The target is a LysR-family regulatory helix-turn-helix protein from Pseudomonadota.

Target sequence: MIRELRTFIAVVEHGSFSAAGNQIGLSPSAVMAHIERLEDALGKQLFDRMGNGRPAALNPVGVETLTGAREVLTLWHQMRTKKFSAIRIGYSH

Starting minibinder sequence: DDDDDIEDEIIIAALKLIIEVNSRLRRRRRRGRRRQYSEDDQAAIVRAFLRANGAEDEASEEFRDFLTRIVYRLEKRRLQLLSQSS

In silico complex, binder last:
């Protein structure tokens, strides 16, 4: 999911799926797939859709997600240097 | 592999929390509340979030601390923006 989150940030920073793809080495269709996976995992859309199903603009949920996305990555990188205790959501052992 | 699955769960939970917290802060601003959450308030937000996701009893103290730090940083950043009056 880190890859998908980085892709989301790149799309916002570069203003298009194509520009983000050029920056991170993905085709525009791969960028779109990353965004769709992130939206599916969150259960919320981050971009409004065009009539053809393509994302158009960052919606209010997307804006709120972006506001905290860099903080998540910063804290995650800090936690890499010490072993993060495993979280077993839904895992009983 | 197993580390990737754990990372995905952590990142997804953090993003869902961000959306929830930003929504709460937006409502508080509308009602004129500007003071920062206390540490007890921050912990209560995290507990409620974990309960809603069925994870309250299984979340480690390190994961709870990670989520609480996110709440703190989001609130601090929002208060900084308000104090700049821009």
């Amino acid at each position: 999911m880190i890859r998908e989150l980085r892709t989301f940030i790149a799309v916002v920073e570069h203003g298009s799926f194509s520009a983000a793809g050029n920056q991170i080495g993905l085709s525009p269709s791969a960028v779109m797939a990353h965004i769709e996976r992130l939206e599916d995992a969150l259960g919320k859309q981050l971009f409004d859709r065009m009539g053809n199903g393509r994302p158009a603009a960052l919606n209010p949920v997307g804006v709120e997600t972006l506001t905290g996305a860099r903080e998540v990555l910063t804290l995650w990188h800090q936690m890499r240097t010490k072993k993060f205790s495993a979280i077993r959501i839904g895992y009983s052992h | 592999d197993d580390d990737d699955d754990i990372e995905d769960e952590i990142i997804i939970a953090a993003l869902k929390l961000i959306i929830e917290v930003n929504s709460r802060l937006r409502r508080r601003r509308r009602r004129g509340r500007r003071r920062q959450y206390s540490e007890d308030d921050q912990a209560a937000i995290v507990r409620a979030f974990l309960r809603a996701n069925g994870a309250e009893d299984e979340a480690s103290e390190e994961f709870r601390d990670f989520l609480t730090r996110i709440v703190y940083r989001l609130e601090k950043r929002r208060l900084q923006l308000l104090s700049q009056s821009s």

All structures and binding outcomes here are computed predictions rather than measurements.

The first variant is E7Y/E9I/K16N/F66L. In the starting binder, which serves as the template, E7 and K16 on helix 1 touch target W76 and L42 respectively, E9 grazes target I89, and F66 on helix 3 rests against target L75, M79 and F84. The predicted affinity conferred by these mutations trails that of the template. No reliable bound structure emerges. Leucine may cover the hydrophobic patch less fully than phenylalanine, but any of the mutations could contribute.

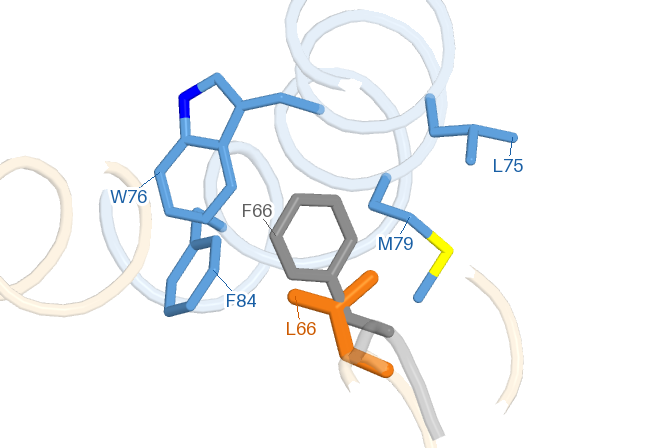
Binder F66L, with the old side chain in gray, the new one in orange, and target L75, W76, M79 and F84 in blue. Dashes in these pictures mark polar contacts in a single prediction; the text follows the consensus of the predictions, so the two can differ.

Here L15R/A55G/R73E is examined. Binder L15 packs against target L5 and L42, loop residue A55 brushes target I89, and R73 lies on target L75 while forming a salt bridge with target E71. Predicted binding is greatly diminished, and the binder cannot be placed with confidence. Arginine probably brings charge into a nonpolar site, while glutamate would turn an attraction into a repulsion.

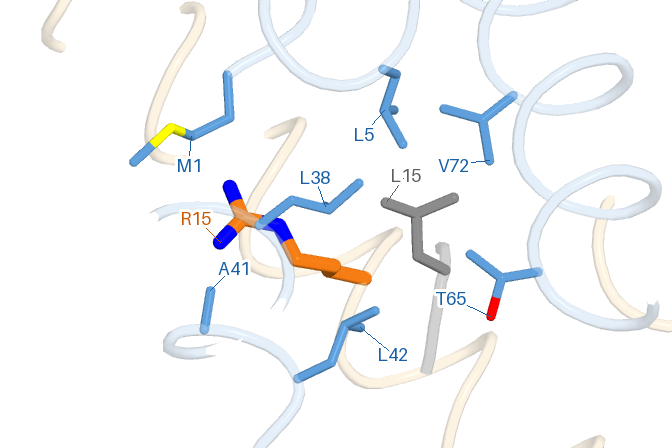
Binder L15R among target L5, L38, L42 and V72.

I6V/L15Q/E62P changes the same binder leucine, along with I6, which skims target I87 and R88, and E62, which skims target F84 and S85. Against the template, this variant loses on predicted affinity. Its contacts are uncertain. A polar amide likely suits the target's leucines poorly, and proline may also disturb binder helix 3.

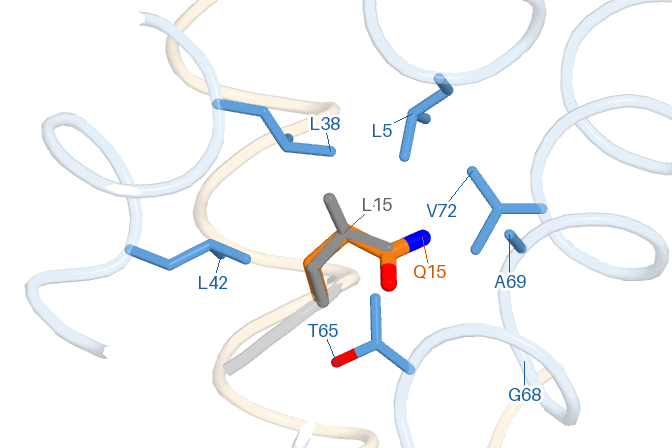
Binder L15Q near target L5, L38, L42 and A69.

I10P/A14D/L15Q alters one face of binder helix 1, where I10 meets target W76, F84 and I87, A14 meets target V72, and L15 meets target L5 and L42. In the prediction, the combination appears to compromise binding severely. No dependable pose results, plausibly because proline distorts the helix while aspartate and glutamine must shed water to lie against hydrocarbon.

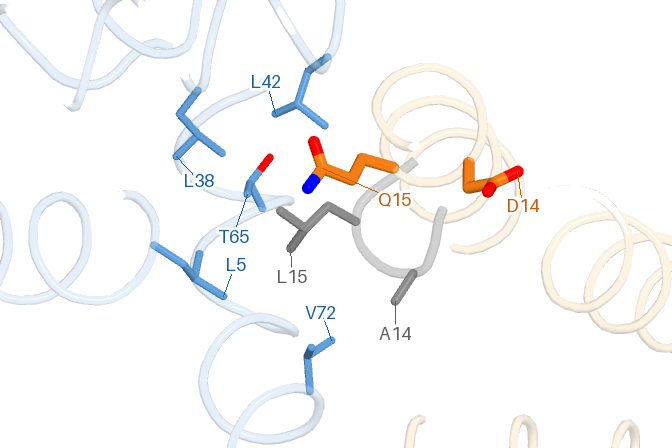
Binder L15Q/A14D, laid onto the template's pose, beside target L5, L42 and V72.

In I12T/I19L/L67F/T68V, the original I12 touches target M1 and A41, and I19 touches target K44 and V61. Binder L67 and T68 make no lasting contact. Where these mutations are made, predicted affinity climbs, and the variant becomes the template. T12 keeps only target A41, while L19 adds target E64. Binder F63 and I70 now reach target M79 and V72 respectively, so helix 3 may sit better, although no single mutation can take the credit.

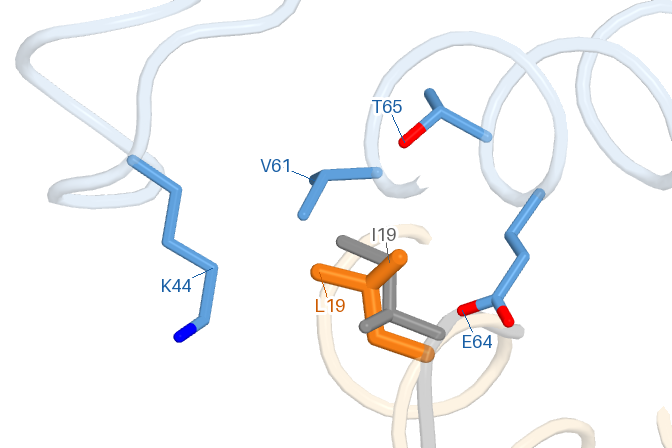
Binder I19L beside target K44, V61, E64 and T65.

I18S/F66L replaces binder I18, which lies over target G68, and F66, now against target L75, W76 and M79. The computed affinity conferred by the pair trails that of the template. S18 hardly reaches target G68, and L66 keeps the phenylalanine's partners. Binder I11 gains target V72, but E7 loses target I2 and F63 loses target M79, suggesting looser packing around the smaller residue 66.

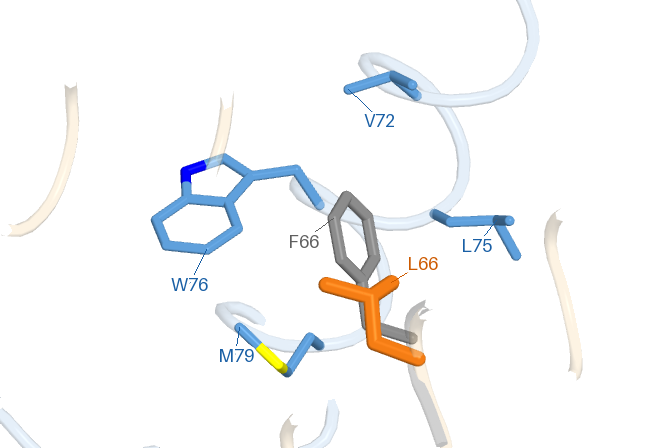
Binder F66L with target V72, L75, W76 and M79.

Next D5A/I18S/N22Q is examined. Binder D5 has no steady partner, I18 covers target G68, and N22 hydrogen bonds to target T67 and the backbone of target E64. Predicted binding is enhanced, and all three mutations are carried forward. Q22 keeps the backbone bond and packs against target T67. Binder I11 gains target V72 and L15 gains target A69, though L19 loses target V61. The small serine may let helix 1 settle closer. Its presence here also points to F66L as the likelier liability in the previous variant.

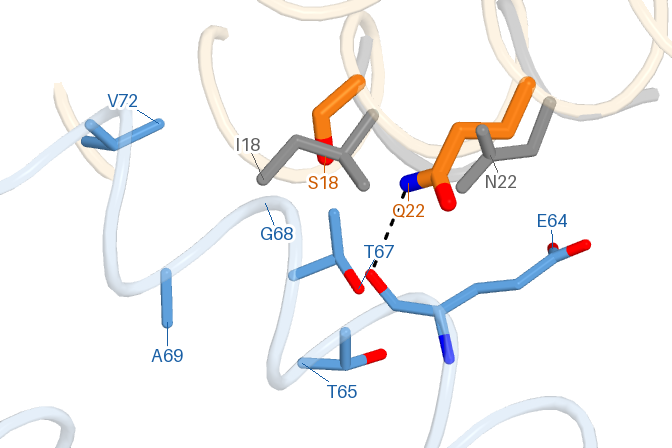
Binder N22Q/I18S along target E64, T67, G68 and A69.

E7K/Q22R/R73Y/R77M spans both contact helices. Binder E7 touches target I2 and W76, Q22 bonds to the target E64 backbone, R73 pairs with target E71, and R77 grazes target T67. Against the template, the variant loses heavily on predicted affinity. It has no well-defined pose. Tyrosine cannot form the salt bridge, and lysine may be unwelcome near target R80.

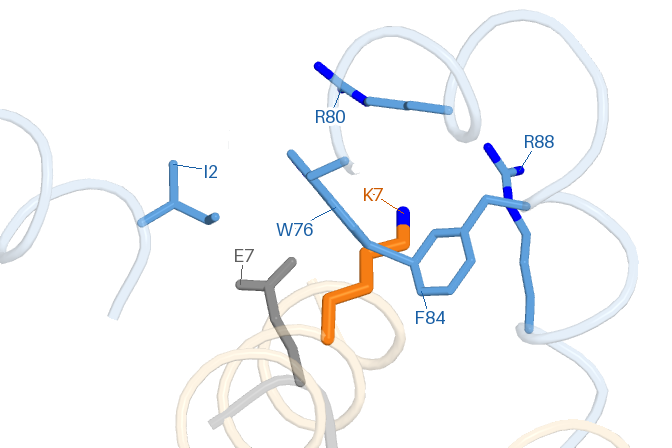
Binder E7K near target I2, W76 and R80.

I10T/Q22H/A43E/R77P changes binder I10, on target W76, and Q22, on target E64 and T67, plus A43 and R77, which make little or no contact. As computed, the set appears to be roughly neutral, and the template is retained. T10 still meets target W76, and H22 reproduces the glutamine's packing and backbone hydrogen bond. Both positions seem to accept a substitute that does the same job.

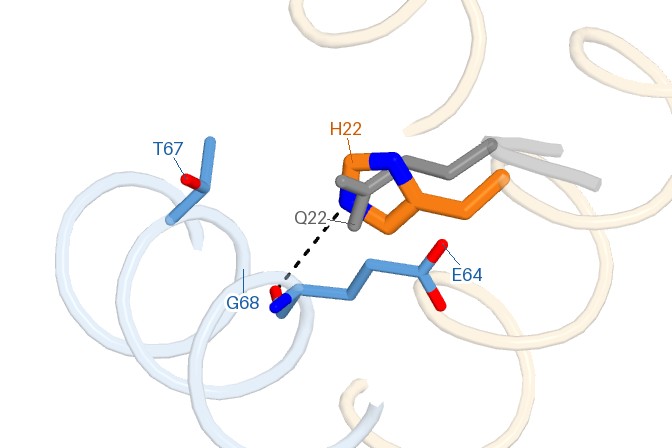
Binder Q22H beside target E64, T67 and G68.

E7L/I11M/L19T/F66Y involves binder I11, nestled among target M1, I2, L5, V72 and W76. Binder E7 and F66 also touch that tryptophan, and L19 lies against target K44 and E64. Where these mutations are made, predicted affinity falls sharply, leaving no trustworthy complex. A snug hydrophobic site may accommodate neither methionine's different shape nor tyrosine's hydroxyl, though the effects cannot be separated.

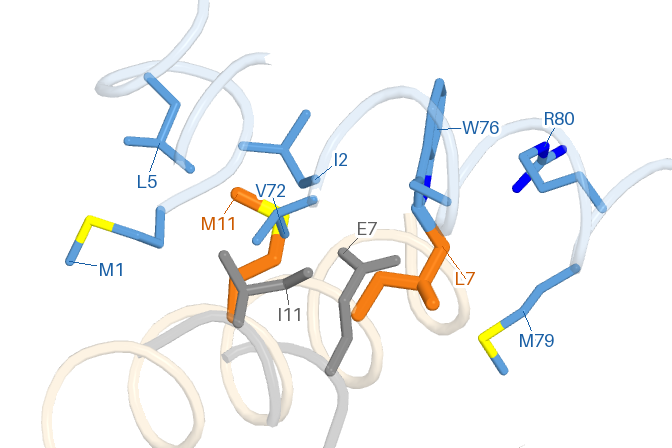
Binder I11M/E7L with target M1, I2, L5, V72 and W76.

In D8A/L19R/Q22A/E62D, the original D8 and Q22 hydrogen bond to the target backbone at M1 and E64 respectively. Binder L19 touches target K44 and E64, and E62 touches target M79 and pairs with target K83. The expected affinity of this variant trails that of the template. Both hydrogen bonds vanish, the shorter D62 loses the salt bridge, and R19 puts positive charge beside target K44. Each change could plausibly carry a cost.

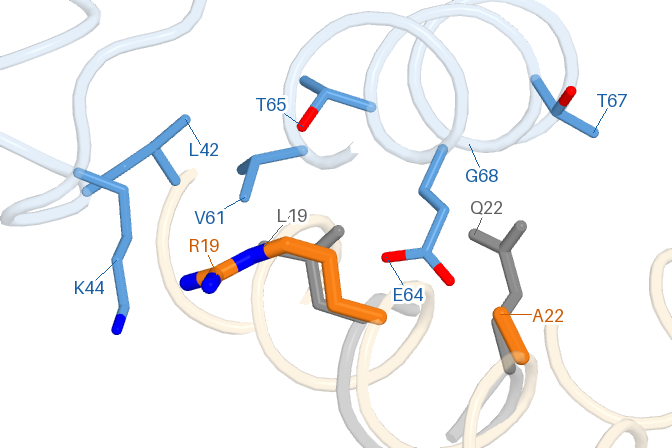
Binder L19R/Q22A near target K44, V61, E64 and T67.

Here R33E/A59V is examined, changing two binder loop residues that have no steady contact with the target. Modelled binding is enhanced, and the pair enters the template. Neither new residue engages the target, so the contacts do not explain the gain.

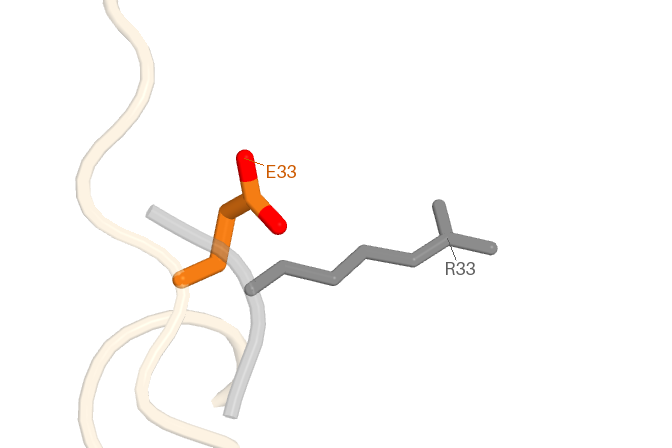
Binder R33E, with no target residue close enough to be drawn.

R35L/F66L/I70V alters a noncontacting binder loop residue along with F66, on target L75, W76 and M79, and I70, on target V72 and L75. Against the template, the variant loses by a wide margin on computed affinity. Its position on the target is unresolved. Shrinking two neighboring side chains probably hollows out the hydrophobic face of helix 3.

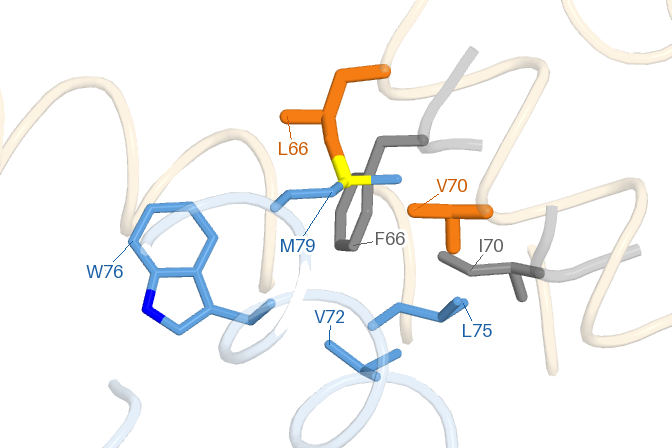
Binder F66L/I70V facing target V72, L75, W76 and M79.

In D1S/R29H/E61D/L74I, only L74 among the original residues reaches the target, brushing its T67 and E71. In the prediction, the combination appears to boost binding, and it is carried forward. I74 packs against both residues. Its branching may fit this edge of the site better, although the other mutations could act indirectly.

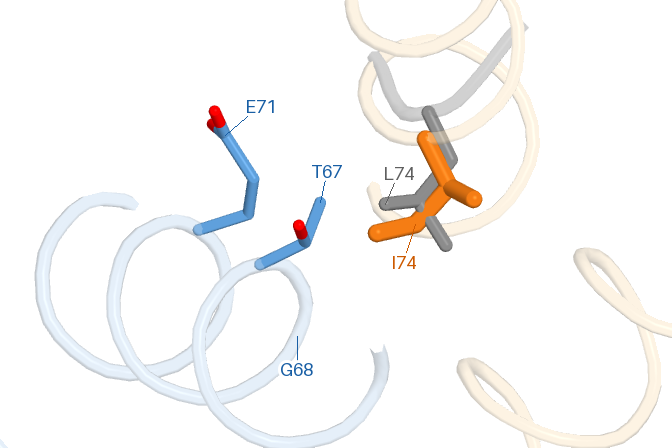
Binder L74I beside target T67, G68 and E71.

E7Q/A14L/Q22N/R73W replaces binder E7, now salt-bridged to target R80, and R73, paired with target E71. Binder A14 faces target V72, and Q22 bonds to the target E64 backbone. Where these mutations are made, predicted affinity drops steeply. The binder shifts, losing both salt bridges, the hydrogen bond and some packing by its L19, E62 and F63, although its R77 picks up target E71. The larger L14 may wedge the helices apart, and W73 makes only glancing contact.

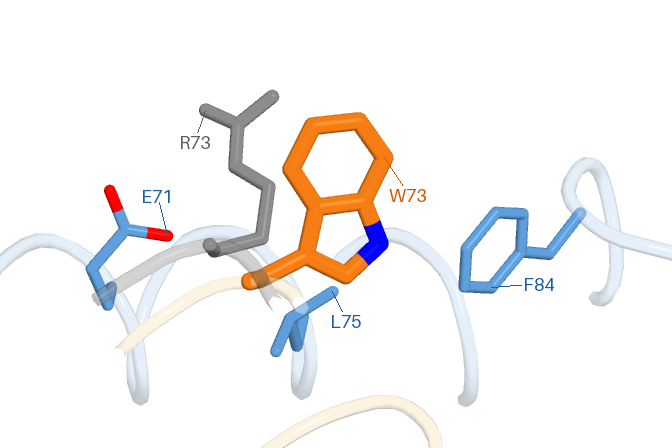
Binder R73W near target E71, L75 and F84.

A14L/L15Y/R77F enlarges binder A14, on target V72, and L15, among target L5, L42 and A69. It also replaces R77, which skims target T67 and E71. The predicted affinity conferred by the set falls far behind that of the template. No convincing pose is found, perhaps because positions 14 and 15 have little room for added bulk.

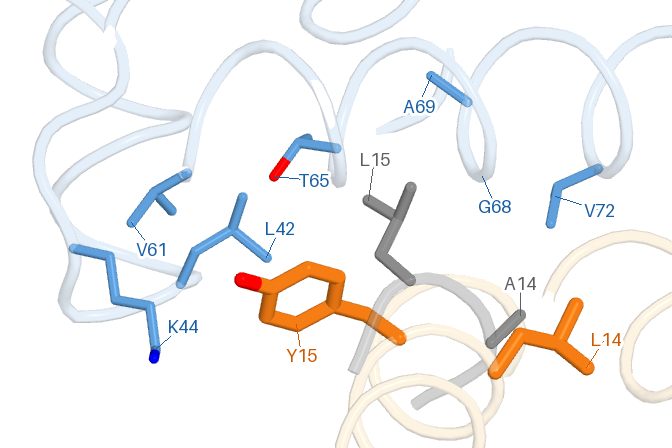
Binder L15Y/A14L with target L42, T65, A69 and V72.

Next L15Y/K16I/L19Y/R73W is examined. Binder L15 and K16 share target L42, L19 touches target K44 and E64, and R73 engages target E71 and L75. Computed binding is greatly diminished, and the bound arrangement is uncertain. Crowding at position 15 and removal of the charge at 73 are likely contributors.

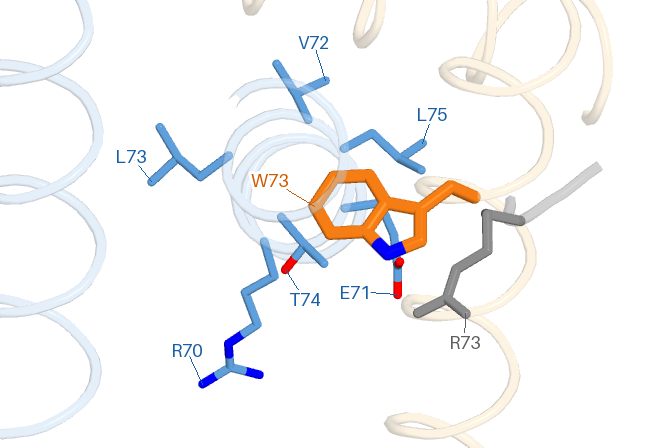
Binder R73W, laid onto the template's pose, beside target E71, V72 and L75.

E7N/K16R/E62K changes binder E7, against target I2, W76 and R80, K16, against target L42, and E62, against target M79 and K83. The variant roughly ties with the template on predicted affinity and is not adopted. N7 keeps only target W76, and K62 only target M79. Binder R16 hydrogen bonds to the target A41 backbone and R77 forms a salt bridge with target E71, which may offset the losses.

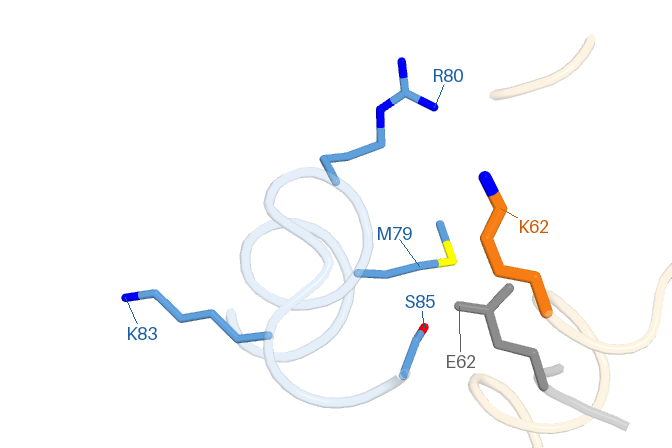
Binder E62K near target M79, R80 and K83.

L19Y/Q22Y/R77Y replaces binder L19, on target K44 and E64, Q22, bonded to the target E64 backbone, and the lightly contacting R77. As modelled, the set appears to compromise binding. Y19 adds target V61 and a hydrogen bond to target T65, and Y22 and Y77 both reach target T67. However, the backbone bond disappears and binder I74 loses target T67. The added contacts seem to be worth less than those they displace.

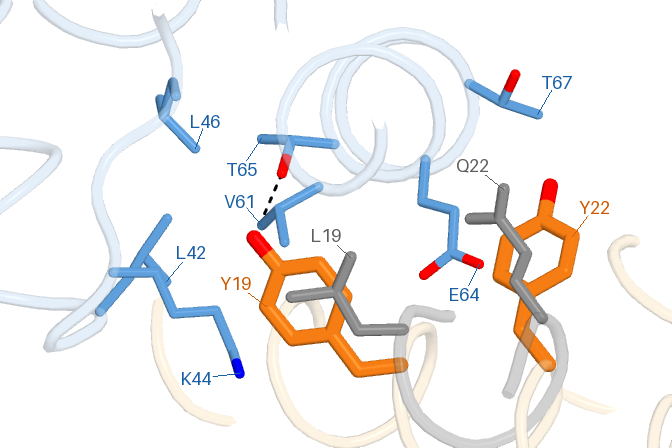
Binder L19Y/Q22Y along target K44, V61, E64, T65 and T67.

The best design overall is the template completed by D1S/R29H/E61D/L74I, which also carries I12T/I19L/L67F/T68V, D5A/I18S/N22Q and R33E/A59V. It is predicted to bind far better than the starting design, through a confidently modelled interface.

Final sequence: SDDDAIEDEIITAALKLSLEVQSRLRRRHRRGERRQYSEDDQAAIVRAFLRANGAEDEVSDEFRDFFVRIVYRIEKRRLQLLSQSS

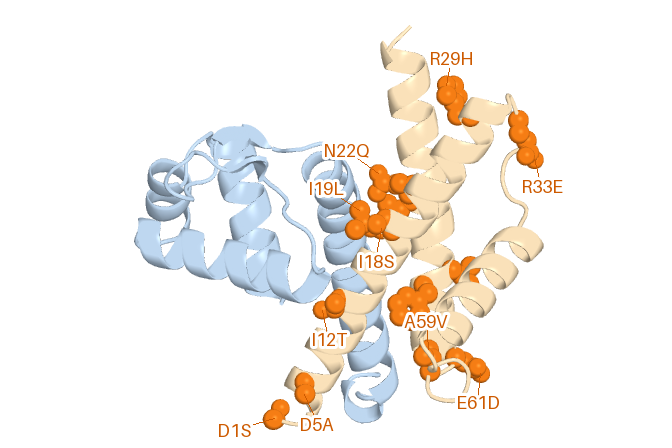
The whole final complex, with the target pale blue, the binder pale orange, and side chains that differ from the start as orange spheres.

The predictions favor a binder that lays two helices, with closely fitted nonpolar side chains, over target L5, L42, V72, L75, W76 and M79. On binder helix 1 this means isoleucine at 11, a small alanine at 14 and leucines at 15 and 19. On helix 3 it means phenylalanines at 63 and 66 and isoleucines at 70 and 74. Around this core they favor polar anchors: binder D8 for the target M1 backbone, a hydrogen bond donor such as glutamine or histidine at 22 for the target E64 backbone, and arginines at 26 and 73 for target E64 and E71. Binder positions 7, 10, 16, 62 and 77 allow some variation.

Because the mutations come in groups, individual penalties remain inferences. The predictions nonetheless argue against charge, polarity or extra bulk at binder positions 14 and 15, smaller side chains at 66 and 70, positive charge or a large ring at 19, and loss of the backbone hydrogen bond at 22 or the arginine at 73.